User: The target is holo-[acyl-carrier-protein] synthase from Anaerolineae.

Target sequence: MVLGVGIDIVEIKEIADSIQNEAFLRRVFTHAELKAVERYRNKAEHLAGKFAAKEAFMKAIGAGIQQEVWFTQIEVLSDESGKPHIHASGEAEKRMKETNAAQIHVSISHAGDVAVAVVILDR

Starting nanobody, numbered sequentially along the chain: QVQLVESGGGSVQAGGSLRLSCAASGRTFTIKSMAWFRQAPGKERENVAVINWETGSTYYAESVKGRFTISRDNAKNTVYLQMNSLKPEDTAVYYCAASFPGFVGLGWEELFSYWGQGTQVTVSS

Predicted structure:
């Protein structure tokens, strides 16, 4: 049973410009996420995908910063096959559980200069 | 590139009302949140209201909650700040700001990429 759906689209250039700011990096990305992209030449593209997934997750649970759900509580990492997964912690986790969701599905795609992510919360 | 232009500032007596407008132009499709900040003389700039452009969710600083209302008109790419029951402490330059993150909090000034020039609000006793 689908309990929530969120989608987000972000311009990769916005991420590329913003990651020049250390305060933005610390506010938005976990250490593990930043380490995971170190191997790529196009770090902004990969980080844009992760950012879109975090925004989509907040839309899916219907909660965000006003409910103390922070970007770093929504960690987006890929498994060995390259498939993205979301690991929610803190208030993000609590809010997700309040929807009675047991599983988080995420898909990330890139086209031209944008990244898009969809998040589905499932029982 | 996004340009923001504020209007509607001015002088008013305590207890009065003002409505600020902020018109956005340029690549406005990249904007997912807009906010009003203010800076009183000798003080740090503070966020007073935020609106998520996509969801319509709003957030207010405690000092203005119940008195100020942020709203938007999507057809005009314009955000408003309705300020009621104004106090002398509300005297400041008010800035409109925009950001590509939709979910931003108070004091998260670093997430706002686009800023207007500001409009003066003066509230006299």
């Amino acid at each position: 049973m689908v309990l929530g759906v969120g989608i987000d689209i972000v311009e990769i250039k916005e991420i590329a410009d913003s990651i020049q700011n250390e305060a933005f990096l610390r506010r938005v990305f976990t250490h593990a996420e930043l380490k995971a992209v170190e191997r790529y030449r196009n770090k902004a593209e990969h980080l844009a995908g992760k950012f879109a997934a975090k925004e989509a997750f907040m839309k899916a649970i219907g909660a965000g910063i006003q409910q103390e759900v922070w970007f770093t509580q929504i960690e987006v990492l890929s498994d060995e096959s390259g498939k993205p997964h979301i690991h929610a912690s803190g208030e993000a986790e609590k809010r997700m559980k309040e929807t009675n969701a047991a599983q988080i599905h995420v898909s990330i795609s890139h086209a031209g200069d944008v990244a898009v992510a969809v998040v589905i919360l499932d029982r | 590139q996004v340009q923001l232009v504020e209007s509607g500032g001015g002088s008013v007596q305590a207890g009065g009302s003002l409505r600020l407008s902020c018109a956005a132009s340029g690549r406005t499709f990249t904007i997912k949140s807009m906010a009003w900040f203010r800076q009183a003389p000798g003080k740090e700039r503070e966020n007073v209201a935020v609106i998520n452009w996509e969801t319509g969710s709003t957030y207010y600083a405690e000092s203005v909650k119940g008195r100020f209302t942020i709203s938007r008109d999507n057809a005009k790419n314009t955000v408003y700040l309705q300020m009621n029951s104004l106090k002398p402490e509300d005297t400041a330059v008010y800035y409109c700001a925009a950001s590509f993150p939709g979910f931003v909090g108070l004091g998260w000034e670093e997430l706002f990429s686009y800023w207007g020039q500001g409009t003066q609000v003066t509230v006299s006793s």

All structures and binding changes here are predictions, not laboratory measurements.

Weaker or stronger: the binder with F103S/W108F/E110D?

Model: Neither, by prediction, so the starting design stays. In CDR3, S103 gives up phenylalanine's packing against target E55, K59 and G64 but hydrogen-bonds to E55 and the Q66 backbone. F108 loses target I65, W70 and F71, while D110 keeps the salt bridge to target R27. New contacts may offset the lost packing.

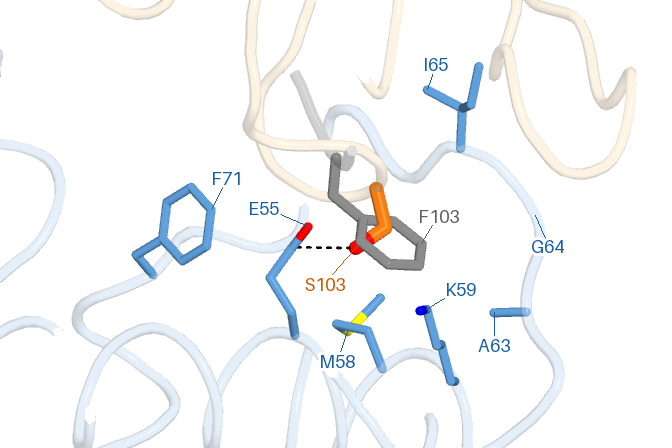
F103S, with the old side chain gray, the new one orange, and target residues including E55, M58 and K59 blue. Here and below, any dashes link polar atoms that lie close in one sampled model; the text goes by what most predictions agree on, which may be fewer bonds.

User: Tell me whether the R27F variant gains or loses affinity.

Model: Neither; predicted affinity is unchanged, and the substitution is dropped. Binder R27 in CDR1 forms a salt bridge with target E11, whereas phenylalanine finds no lasting partner. That bridge appears dispensable.

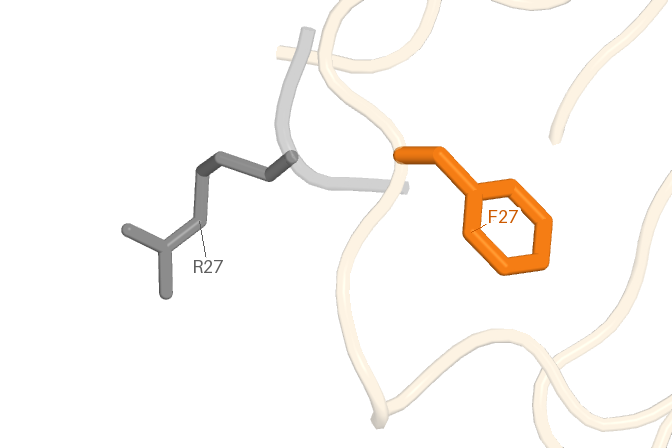
R27F, with the old binder laid onto the new pose and no target residue near enough to draw.

User: Is the E54R/Y59H/G102N version a better binder than the best design so far?

Model: No, they are predicted to be on par, so it is not kept. N102 adds hydrogen bonds to target D8 and E55, and H59 still rests on Q66. However, R54 replaces a salt bridge to target K59 with like-charge proximity, and binder K32 loses its hold on D8 and I9. The gains and losses may cancel.

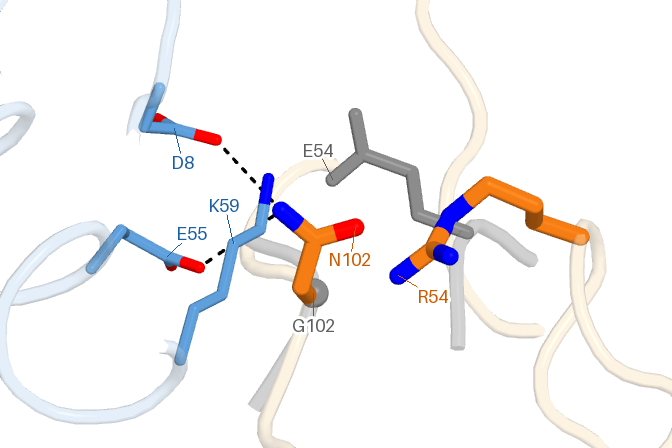
G102N and E54R beside target D8, E55 and K59.

User: Does F100H/Y114W lose or gain affinity relative to the best design so far?

Model: It gains predicted affinity and becomes the best design so far. In CDR3, H100 keeps target V10, E14 and F51 but loses I15, S18 and F24. W114 only grazes target E14, to which tyrosine hydrogen-bonded. Elsewhere, binder R27 pairs with E14 and binder V50 meets I65. These contacts do not clearly explain the gain.

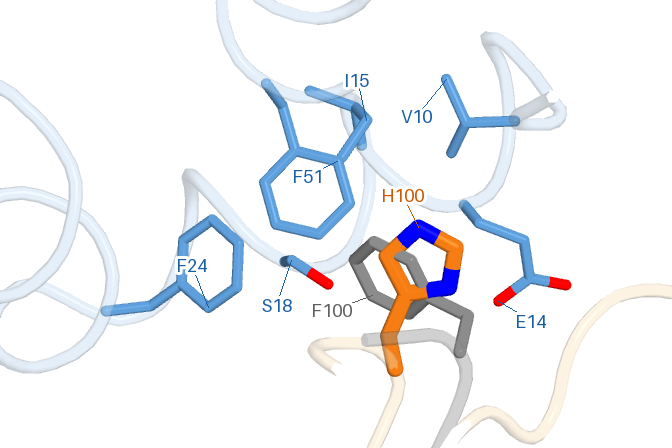
F100H among target V10, E14, F24 and F51.

User: Weaker or stronger: the binder with F29R/T30H?

Model: Neither, in the model, so both are left out. In CDR1, R29 turns packing against target E11 into a salt bridge. H30 hydrogen-bonds to target E11 and E14, where threonine had no stable contact. The chemistry suits this acidic patch but brings no evident benefit.

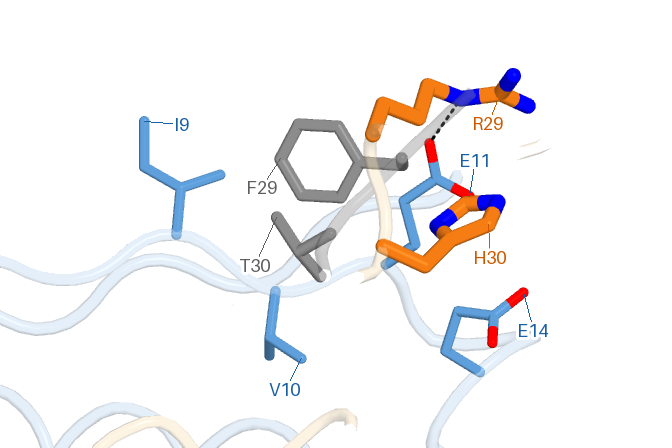
T30H and F29R near target E11 and E14.

User: Tell me whether R27K/H100S/L111Y gains or loses affinity.

Model: It loses a great deal of predicted affinity and is discarded. K27 shifts the salt bridge from target E14 to E11. S100 keeps E14 but loses V10 and F51, and Y111 stays on F24 while trading target R27 for V28. Underfilling the hydrophobic site around binder position 100 is a plausible cause, though the substitutions are not separated.

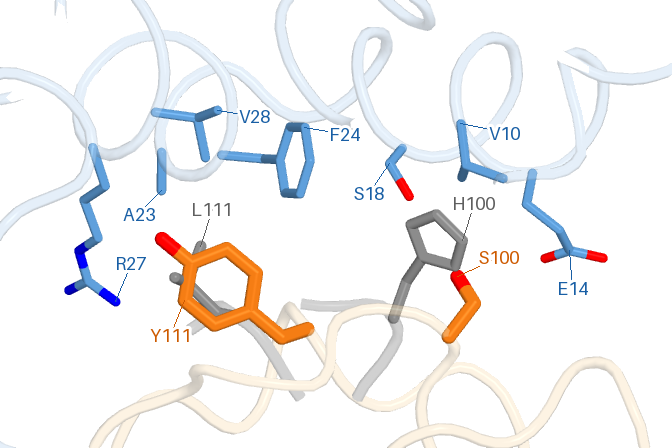
L111Y and H100S with target V10, E14, F24 and V28.

User: Is the F103V version a better binder than the best design so far?

Model: No, it is predicted to be a far poorer binder, so F103 stays. Its ring lies against target E55, M58, K59 and A63. With valine, the binder cannot be placed reliably, so there are no new contacts to interpret. A short, branched side chain may be unable to span that surface.

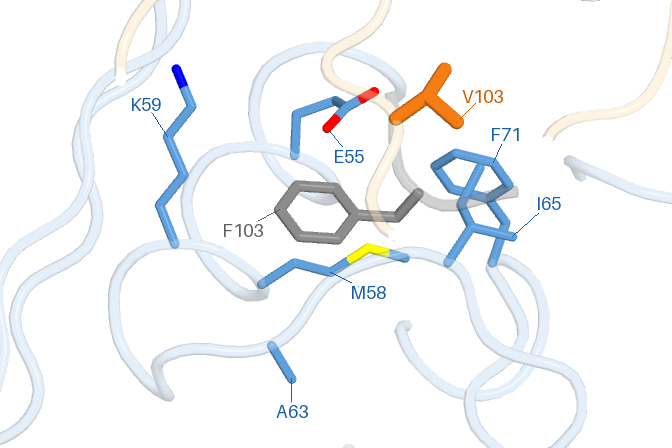
F103V with target E55, M58, K59 and A63.

User: Does Y59A lose or gain affinity relative to the best design so far?

Model: It gains affinity in the prediction and is carried forward. At this CDR2 position, alanine touches target I65 and Q66 just as tyrosine did. The unchanged partners leave the gain unexplained, although less bulk may fit this target loop more easily.

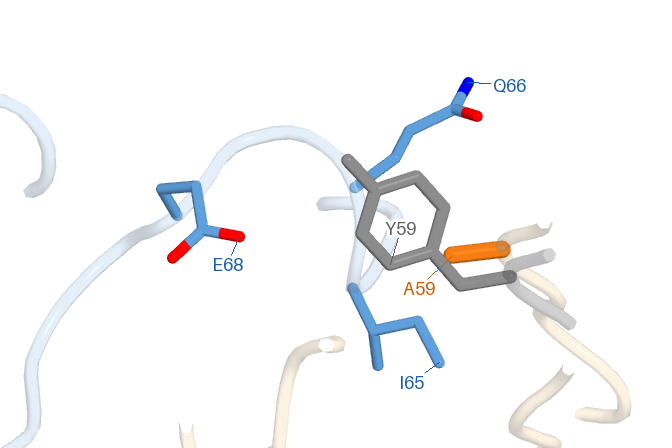
Y59A beside target I65, Q66 and E68.

User: Weaker or stronger: the binder with V50L/H100Y/E110H?

Model: Much weaker, by prediction, so none is kept. L50 still meets target I65, and Y100 adds I15 and a hydrogen bond to the E11 backbone. H110 makes a hydrogen bond to target R27 where glutamate made a salt bridge. The lost charge pair, or crowding by the larger side chains, could be responsible.

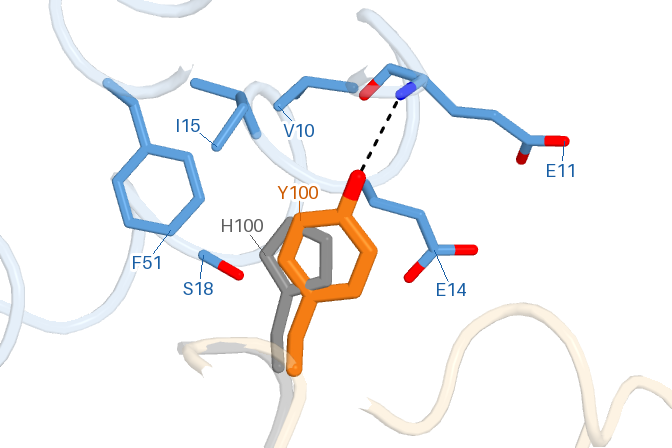
H100Y among target V10, E11, E14, I15 and F51.

User: Tell me whether the G105R variant gains or loses affinity.

Model: It gains predicted affinity and is now the best design so far. Glycine in CDR3 only brushes target I65. Arginine reaches E68 and W70, forming a salt bridge with E68 and a hydrogen bond to the Q67 backbone. Binder H100 also picks up target S18 and F24. A long, positive hydrogen-bond donor seems well suited to this target loop.

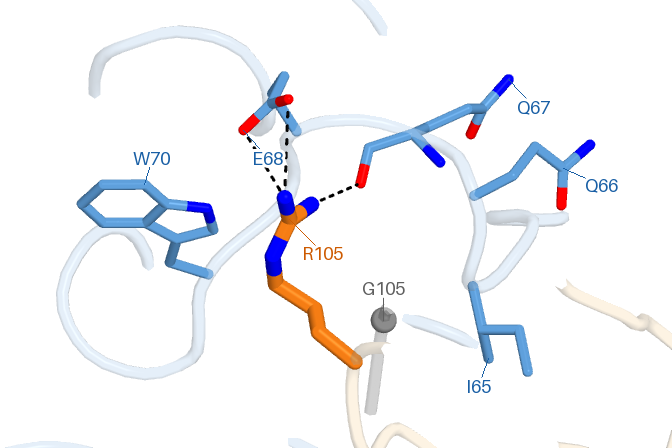
G105R with target I65, Q67, E68 and W70.

User: Is the H100F/E110D version a better binder than the best design so far?

Model: No, they are modelled as on par, and the variant is set aside. F100 trades a hydrogen bond to target S18 for broader packing that includes V10 and I15. D110 retains the salt bridge to target R27 and adds one to R26. Either acidic residue appears workable there.

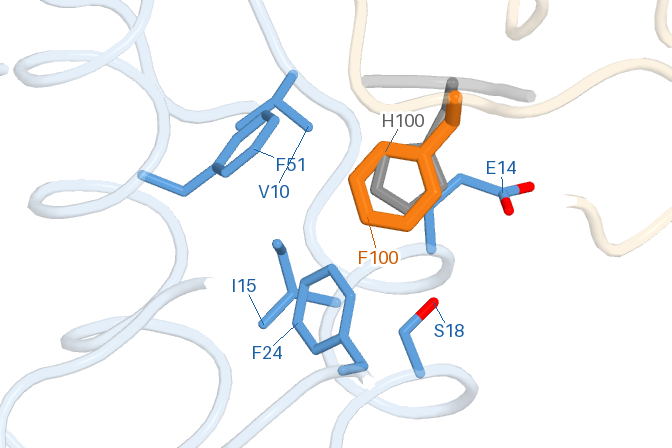
H100F among target V10, I15, S18, F24 and F51.

User: Does S57H lose or gain affinity relative to the best design so far?

Model: It loses predicted affinity, so S57 remains. This CDR2 serine hydrogen-bonds to target Q66 and the I65 backbone. Histidine instead bonds to the A63 backbone and leans on G64. The small hydroxyl probably fits this stretch of loop better than a ring.

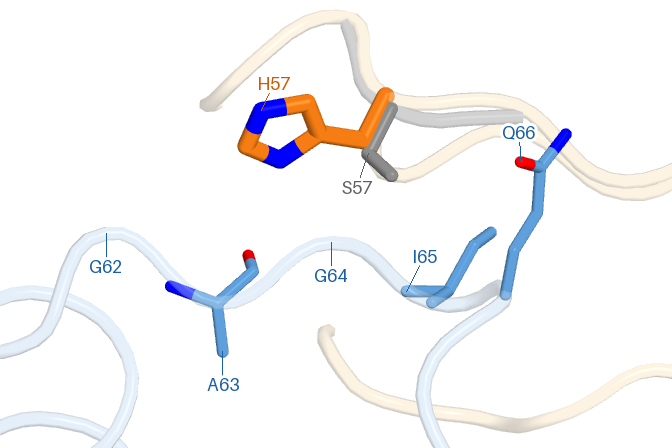
S57H beside target A63, G64, I65 and Q66.

User: Weaker or stronger: the binder with F103L?

Model: Far weaker, in the model, and it is rejected. Leucine touches target M58 and G64, losing E55, K59, A63 and F71, including the backbone hydrogen bond to E55. As with valine, hydrophobicity alone seems insufficient. Serine was tolerated in an earlier combination, perhaps because it supplied hydrogen bonds in place of packing.

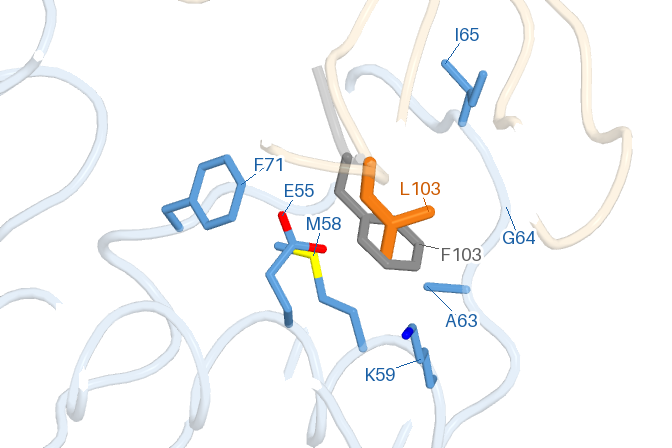
F103L with target E55, M58, K59, G64 and F71.

User: Tell me whether H100F alone gains or loses affinity.

Model: Neither; computed affinity is about the same, so it is not adopted. Phenylalanine adds packing on target V10, I15 and S18 but loses the S18 hydrogen bond. Binder F103 and R105 also slip off target F71 and W70, respectively. The two rings appear interchangeable here.

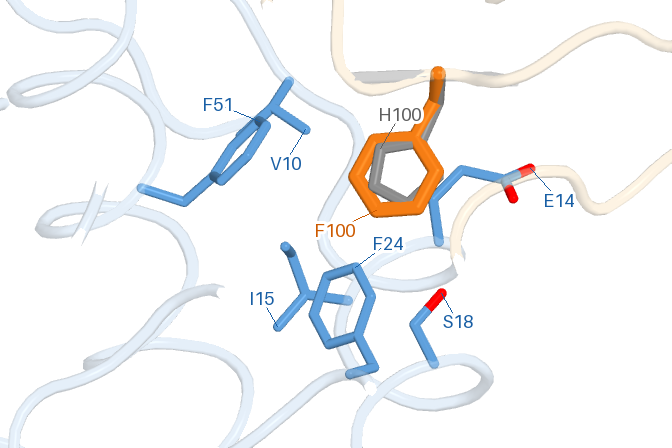
H100F with target V10, E14, I15, S18, F24 and F51.

User: Is the T30V/H100F/P101A version a better binder than the best design so far?

Model: Yes, it is predicted to be the better binder, and all three are kept. V30 settles against target E11, which threonine only skimmed. F100 makes its broader contacts, and A101 touches F51 as proline did. Binder T58, E110 and L111 gain target Q66, F24 and F71, respectively. Since H100F alone was neutral, the gain probably involves T30V or P101A, perhaps through a subtle reshaping of CDR3.

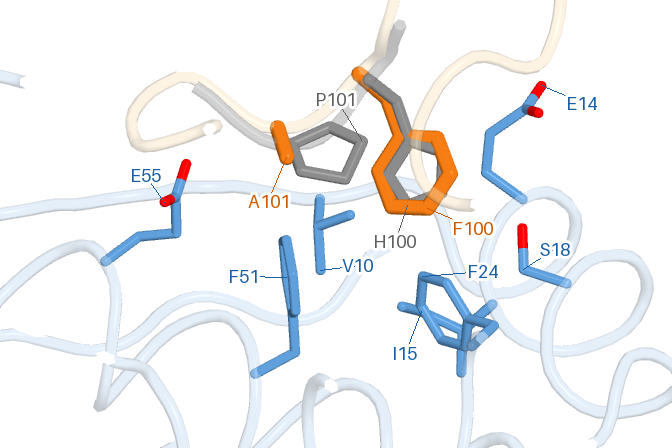
H100F and P101A near target V10, F24, F51 and E55.

User: Does R27S/S57L/R105V lose or gain affinity relative to the best design so far?

Model: It loses predicted affinity and is not retained. S27 drops the salt bridge to target E11. L57 loses the hydrogen bond to the I65 backbone, and V105 those to the I65 and Q67 backbones, leaving both with only glancing contact. Because binder R27 was replaceable earlier, the lost bonds to the loop are the likelier cause.

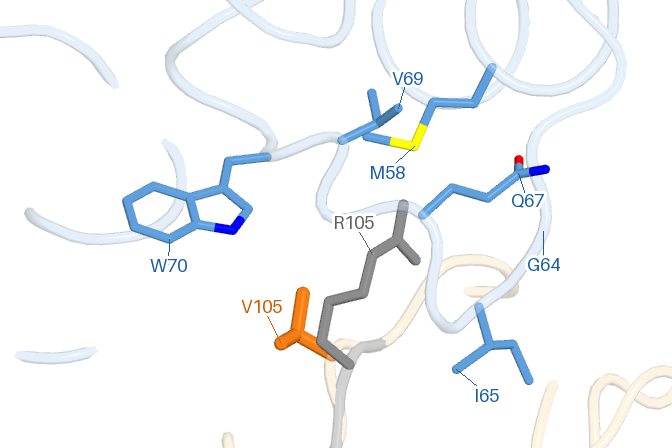
R105V beside target I65, Q67 and W70.

User: Which design is best overall, and what does this target want from a binder?

Model: The best carries T30V/Y59A/P101A/G105R/Y114W, with position 100 back to phenylalanine. It is predicted to bind far better than the start, with a confidently modelled interface.

Final sequence: QVQLVESGGGSVQAGGSLRLSCAASGRTFVIKSMAWFRQAPGKERENVAVINWETGSTAYAESVKGRFTISRDNAKNTVYLQMNSLKPEDTAVYYCAASFAGFVRLGWEELFSWWGQGTQVTVSS

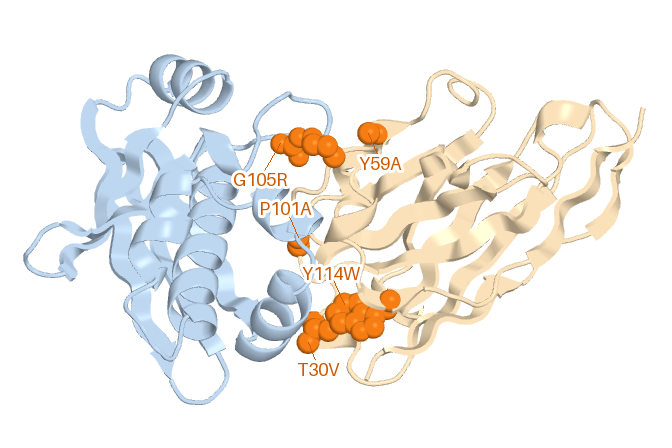
The final complex, with the target pale blue, the binder pale orange, and side chains that differ from the start as orange spheres.

The predictions favor an interface carried by CDR3. Binder position 100 takes phenylalanine or histidine against target V10, F24 and F51, while F103 covers target E55, M58 and K59. Binder W108 and L111 pack around target R27 and F71, and an acidic residue at 110 pairs with that arginine.

Along the target loop from I65 to W70, they favor a small hydroxyl at binder position 57, alanine at 59 and arginine at 105. In the final design, that arginine bonds to the target backbone rather than to E68. Extra polar contacts from CDR1 bring no predicted gain.

The predictions argue against valine or leucine at 103 and bulky residues at 57. Serine or tyrosine at 100, valine at 105 and loss of the acid at 110 are also suspect, though each appears only alongside other substitutions.